A tyrosine on a helix of the target lay at the heart of the binding site, where several side chains of a 68-residue minibinder met it. The target was a PadR N-terminal domain-containing transcription regulator from Eubacteriales. No measurements entered this work; every structure and outcome was computed.

Target sequence: MRAQNNFKKGAVEMLLLHLLKEKGDCYGYQMSQLIKNISAGYLIIPEGSMYPALYKLIEKGYITDYKKQVGKRMVRVYYHIEAAGEERLSGLIQEYYETNKKIEKILEFDFCNENAEDEEKEYE

Starting binder sequence: DKEEIEKVGINYLLIILSETIKNEDYNDWITGGDDDEDVDDETKLRRLKTFLKQLYLDMENFFYDKFQ

That tyrosine, target Y51, faced the binder's third helix, while the binder's second helix and the loop before it covered target G48 and S49. Each mutant carried one substitution and was compared with the template, the best design up to that point.

## F to W at position 51

With F to W at position 51 engineered into the binder, the target was predicted to find it a far looser partner. Binder F51, in the third helix, had rested against target E47, G48 and Y51, whereas the mutant could not be placed reliably. The larger indole probably did not fit so close to the target's backbone.

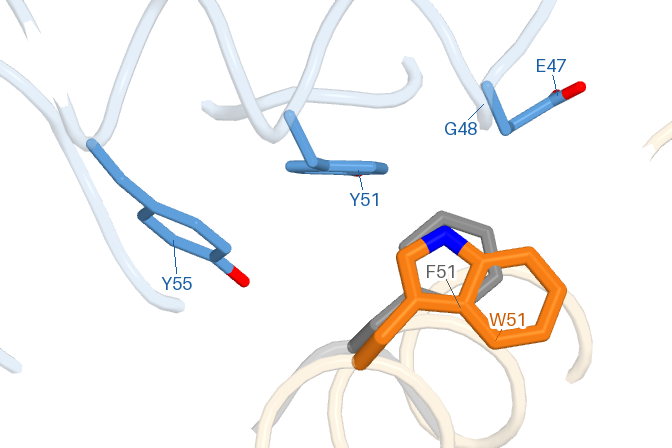
F to W at binder position 51, with the old side chain in gray, the new one in orange, and target E47, G48, Y51 and Y55 in blue. Each close-up shows one of several predicted models, with close polar atoms joined by dashes; the text goes by what most predictions agree on, which may be fewer bonds.

## N to F at position 61

The model suggested that N to F at position 61 left affinity far lower than before. The third-helix asparagine had touched target Y27, Y29 and M74 and hydrogen-bonded to target R76. No dependable complex emerged with phenylalanine, perhaps because its ring cannot supply that bond.

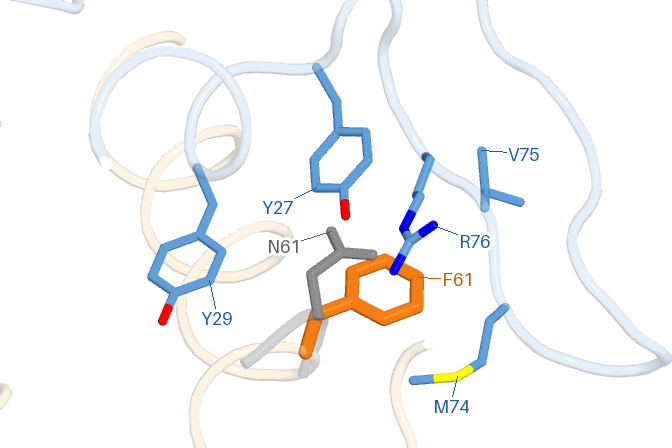
N to F at binder position 61, with target Y27, Y29, M74 and R76.

## N to T at position 23

In the prediction, N to T at position 23 rendered the binder much less sticky toward the target. This loop asparagine had lain against target G48 and hydrogen-bonded to target S49. The mutant's binding mode was uncertain; threonine is polar too, but may have been too short to reach the serine.

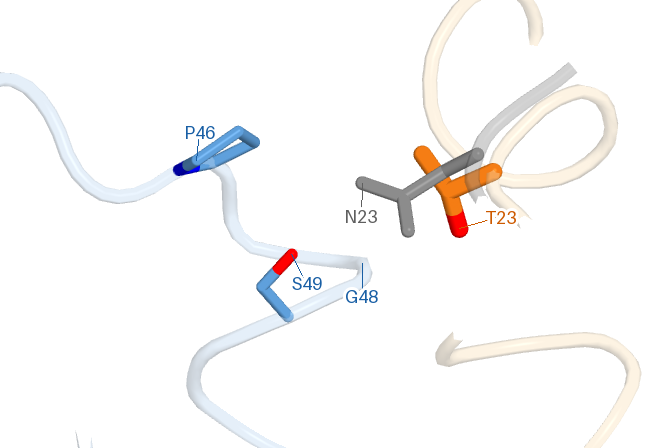
N to T at binder position 23, with target P46, G48 and S49.

## D to F at position 58

Computed affinity following D to F at position 58 turned out lower. The third-helix aspartate had touched and hydrogen-bonded to target Y51, although it sat near the like charge of target E47. Phenylalanine removed that repulsion and spread over target G28, Y29, S32, E47, M50 and Y51, while binder D65 gained contact with target Y29. However, binder positions 58 and 54 both lost their hydrogen bonds to target Y51, which apparently outweighed the broader packing.

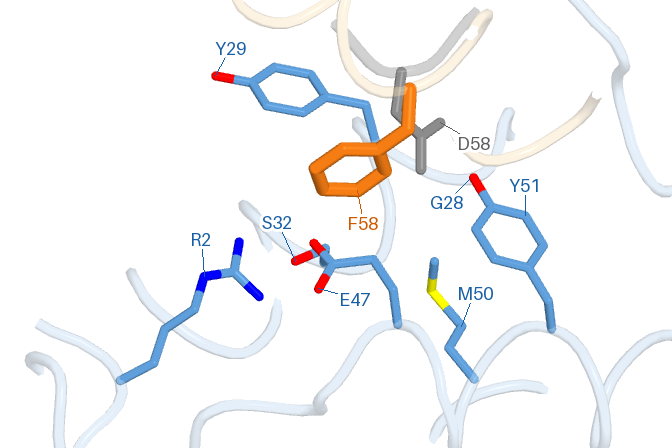
D to F at binder position 58, with target G28, Y29, S32, E47, M50 and Y51.

## Q to H at position 54

In the mutant with Q to H at position 54, predicted recognition of the target was poorer. Histidine kept this third-helix position against target Y51 and added contact with target Y55, but the hydrogen bond moved from Y51 to Y55. The rigid ring may have suited this spot less well than the flexible amide.

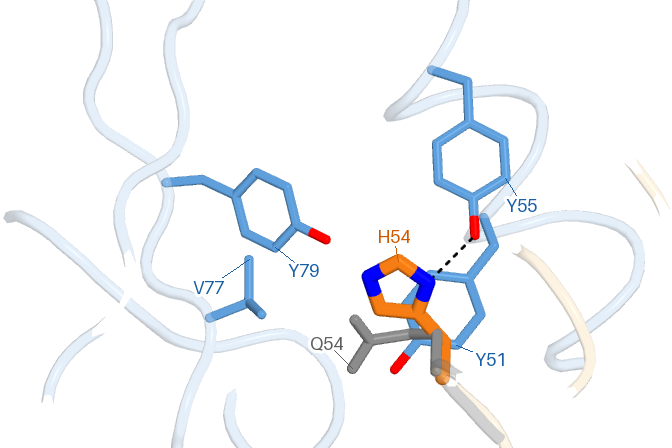
Q to H at binder position 54, with target Y51, Y55, V77 and Y79.

## T to K at position 20

For T to K at position 20, the predicted verdict was a large loss. The threonine, in the first helix, had only grazed target G48, and the lysine mutant had no trustworthy placement. There may have been too little room for a long, charged side chain.

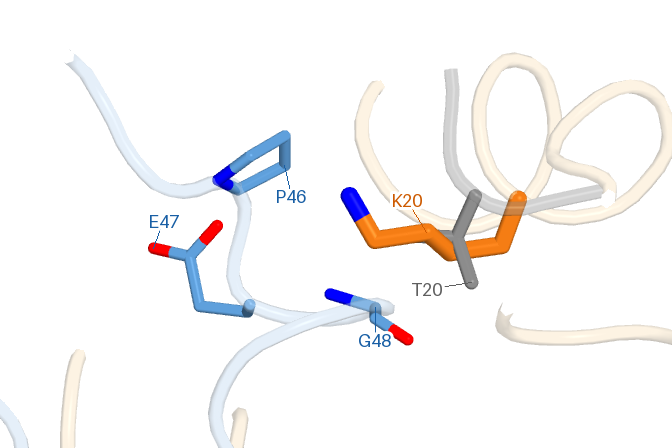
T to K at binder position 20, with target P46, E47 and G48.

## T to N at position 20

With T to N at position 20 built in, the binder was expected to be a looser partner. Asparagine replaced the glancing contact with a hydrogen bond to the backbone of target G48. That gain did not explain the decline, although both substitutions here were consistent with a preference for a small residue.

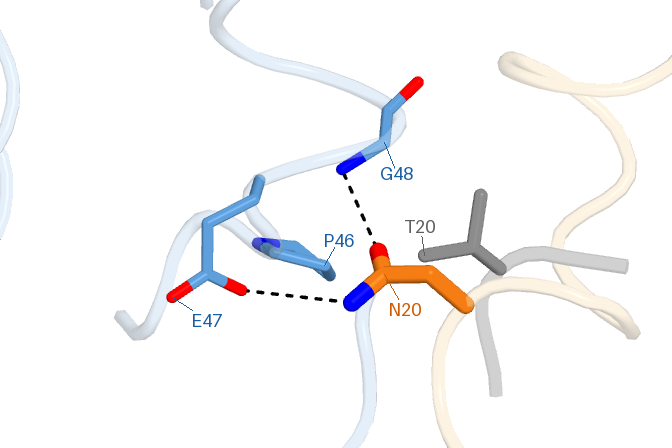
T to N at binder position 20, with target P46, E47 and G48.

## N to H at position 23

Modelling suggested that N to H at position 23 left affinity far below that of the template. No reliable arrangement replaced the asparagine's contacts with target G48 and S49. Histidine can form hydrogen bonds, but its ring probably could not reproduce the amide's geometry in this loop.

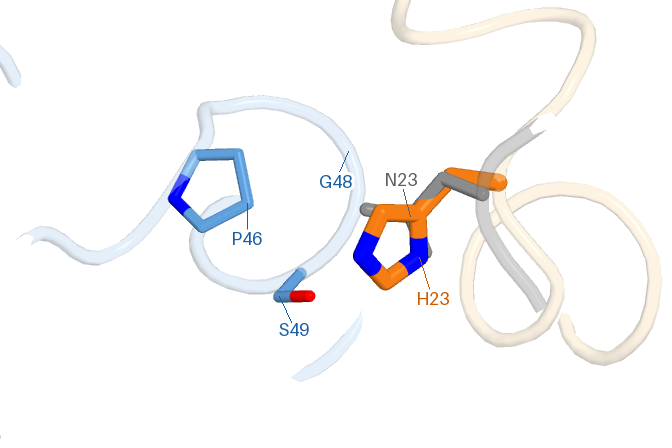
N to H at binder position 23, with target P46, G48 and S49.

## N to F at position 23

As modelled, N to F at position 23 made the binder adhere far less well. Phenylalanine had no polar group to offer target S49 and brought more bulk to the position beside target G48, and the complex could not be predicted with confidence. Together with threonine and histidine, it implied that both the size and the bonding of asparagine mattered. The starting design remained the template.

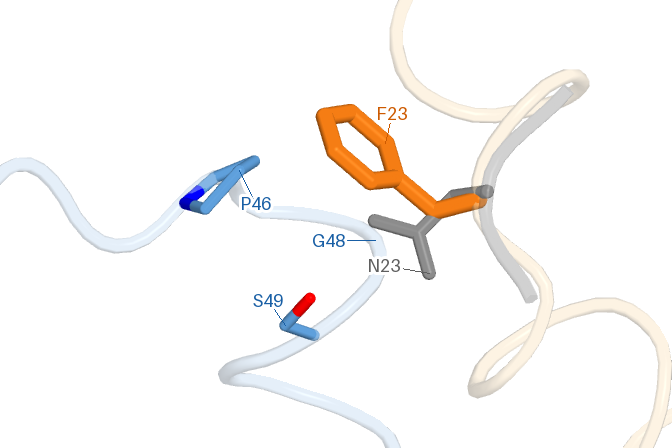
N to F at binder position 23, with target P46, G48 and S49.

## T to W at position 50

Predicted affinity following T to W at position 50 turned out far higher. The third-helix threonine had reached only target Y55, whereas tryptophan lay against both Y51 and Y55, probably covering these aromatic rings more fully. Binder R47 also came against target Y55, binder F51 met target P52, and binder Q54 switched its hydrogen bond from target Y51 to Y79. This mutant became the template.

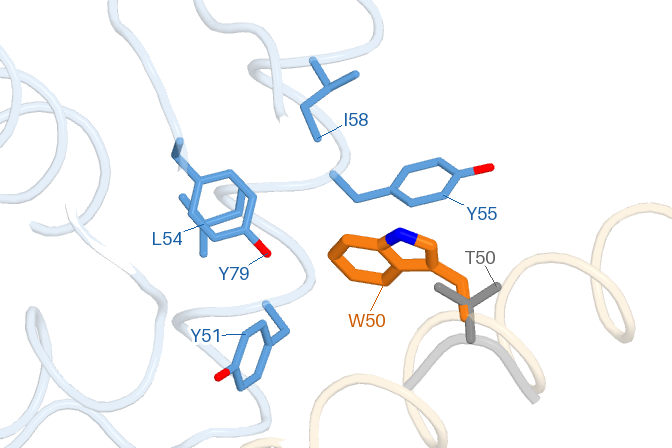
T to W at binder position 50, with target Y51, L54, Y55, I58 and Y79.

## I to K at position 16

In the mutant with I to K at position 16, computed recognition of the target was better. The first-helix isoleucine had leaned on target E47 without answering its charge. Lysine kept the contact and added a salt bridge, the likely source of the gain. The improvement came even though binder E19 now sat near the like charge of target E47 and binder Y64 lost touch with target V70. The substitution was carried forward.

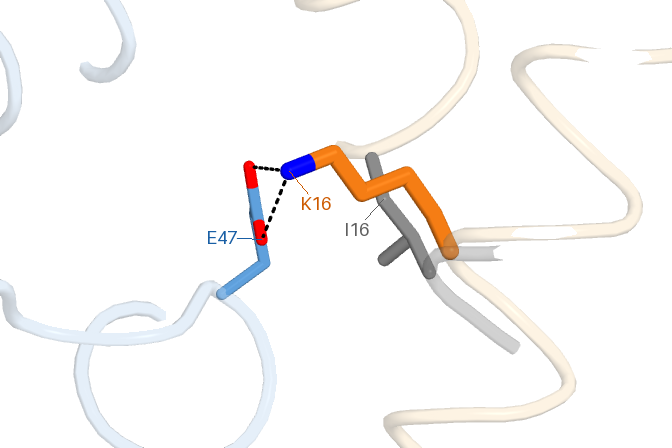
I to K at binder position 16, with target E47.

## F to L at position 63

For F to L at position 63, the computed verdict was a gain. Neither side chain at this third-helix position made lasting contact with the target, so the contacts did not explain the result. An effect on the binder's own packing was possible. L63 joined W50 and K16 in the template.

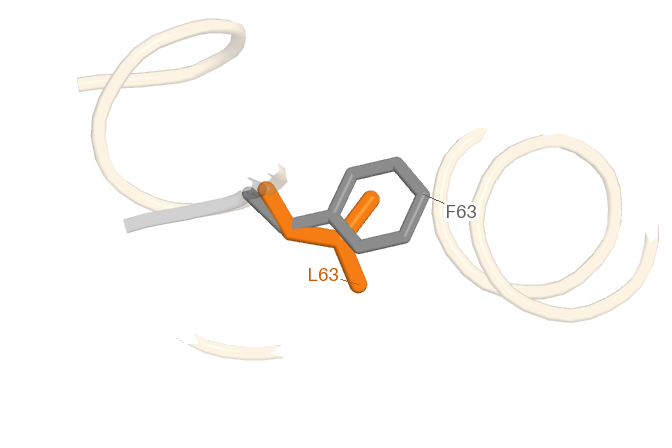
F to L at binder position 63, with no target residue near enough to be drawn.

## N to W at position 61

With N to W at position 61 introduced, the target was predicted to find the binder a looser partner. In this template the asparagine touched target Y27 and Y29 and hydrogen-bonded to target R76. Tryptophan lay against target Y29, V70, M74 and R76, and binder F51 picked up contact with target P52. The added surface apparently did not repay the loss of the hydrogen bond and the Y27 contact.

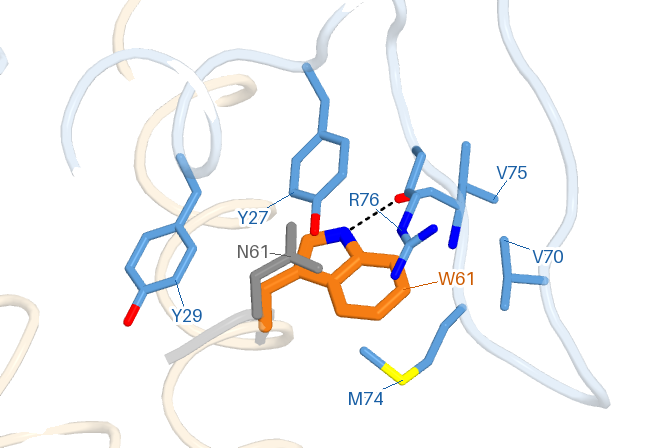
N to W at binder position 61, with target Y27, Y29, V70, M74 and R76.

## N to F at position 61, revisited

The model suggested that N to F at position 61, now made in the updated template, left affinity lower than before. This time the mutant could be placed, with its ring against target Y27, Y29, M74 and R76. The hydrogen bond to R76 was gone, and binder L57 lost contact with target V77. Because Y27 was still engaged, the missing bond seemed the likeliest cause common to the aromatic substitutions.

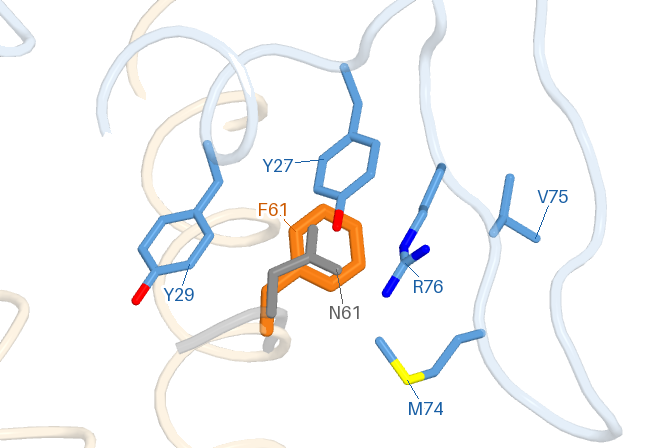
N to F at binder position 61, with target Y27, Y29, M74, V75 and R76.

## K to M at position 22

In the calculation, K to M at position 22 rendered the binder about as sticky as before. Neither residue at the end of the first helix engaged the target consistently, so removing the charge probably cost little. The template kept its lysine.

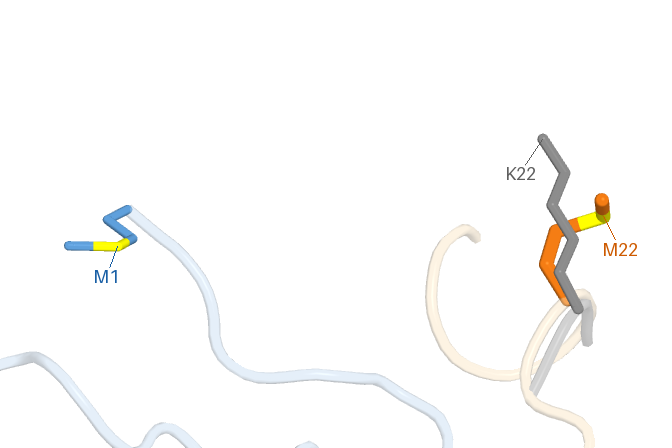
K to M at binder position 22, with target M1.

## W to F at position 50

Modelled affinity following W to F at position 50 turned out essentially unchanged. Phenylalanine contacted target Y51 and Y55 as tryptophan had, and binder R46 gained a hydrogen bond to target Y55. A smaller aromatic side chain thus appeared sufficient, although the template retained tryptophan.

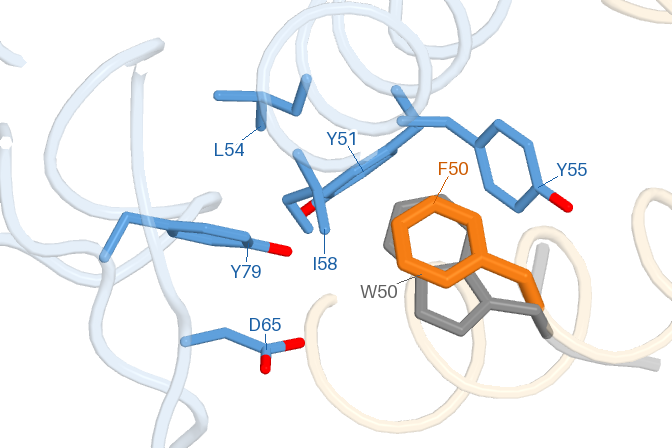
W to F at binder position 50, with target Y51, L54, Y55, I58 and Y79.

## K to N at position 22

In the mutant with K to N at position 22, predicted recognition of the target was intact but no better. Like lysine and methionine, asparagine formed no persistent contact with the target, suggesting a tolerant position. The substitution was not adopted.

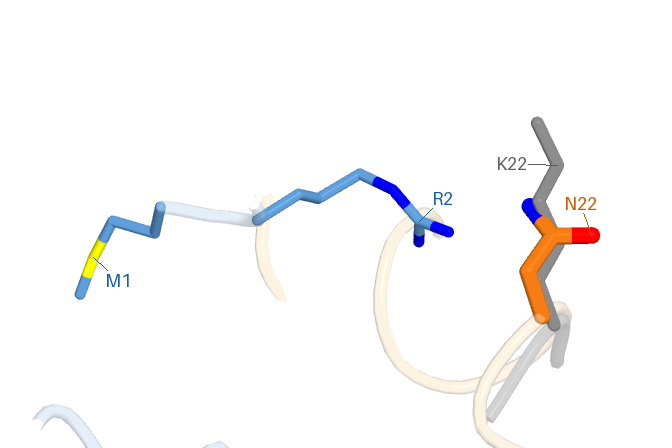
K to N at binder position 22, with target M1 and R2.

## E to H at position 24

For E to H at position 24, the predicted verdict was neutral. This second-helix position lay between binder N23 and D25, both bonded to target S49, yet neither glutamate nor histidine held a contact of its own with the target. The template was unchanged.

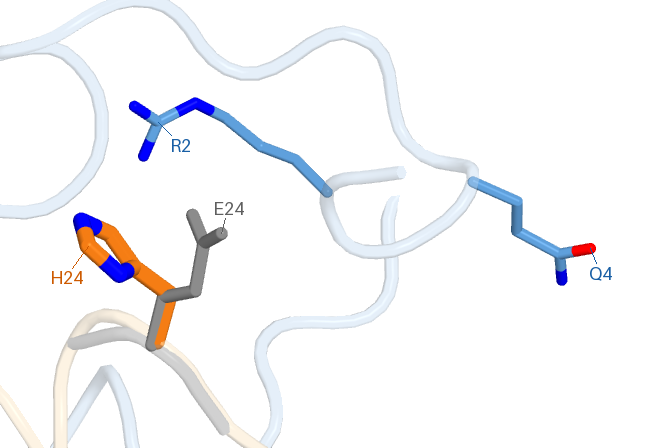
E to H at binder position 24, with target R2 and Q4.

## D to I at position 65

With D to I at position 65 engineered in, the binder was expected to be much the same partner as before. The aspartate, near the end of the third helix, had only brushed target Y29, whereas isoleucine settled against it. This contact may have been too peripheral to matter, and the substitution was not kept.

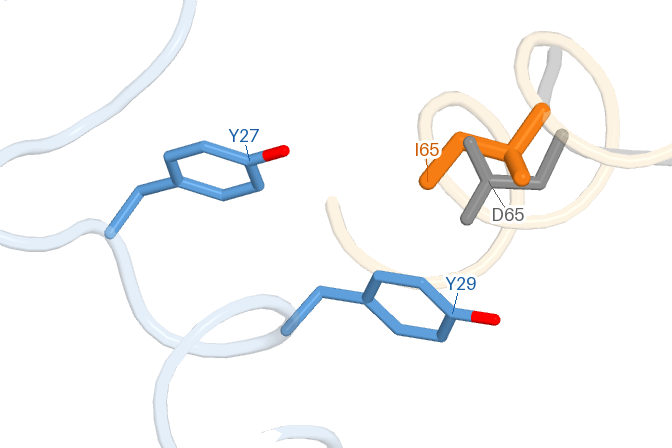
D to I at binder position 65, with target Y27 and Y29.

## The best design and the target's preferences

The best design combined T to W at position 50, I to K at position 16 and F to L at position 63. It was predicted to bind far better than the starting design, and its interface was modelled with confidence.

Final binder sequence: DKEEIEKVGINYLLIKLSETIKNEDYNDWITGGDDDEDVDDETKLRRLKWFLKQLYLDMENFLYDKFQ

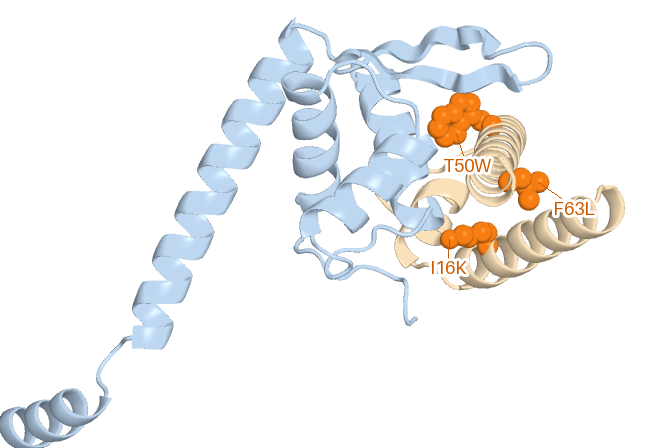
The whole final complex, with the target in pale blue, the binder in pale orange and the side chains that differ from the start as orange spheres.

The predictions favored an aromatic residue, tryptophan or phenylalanine, at binder position 50 to cover target Y51 and Y55, and lysine at position 16 to pair with target E47. They also favored leucine at position 63, for reasons the contacts did not reveal.

Elsewhere they favored keeping the binder's polar side chains: N23 for target S49, N61 for target R76, and Q54 and D58 beside target Y51. Near target G48, binder F51 and T20 were preferred to the larger residues tried. Binder D25, Y26 and W29 also carried the interface, along the target helix from G48 to K56, but were never varied. Binder positions 22, 24 and 65 tolerated the substitutions tried without benefit. The changes to avoid, according to the predictions, were added bulk near target G48 and the exchange of the hydrogen-bonding residues at binder positions 23, 58 and 61 for aromatic rings, even where a ring touched more of the target.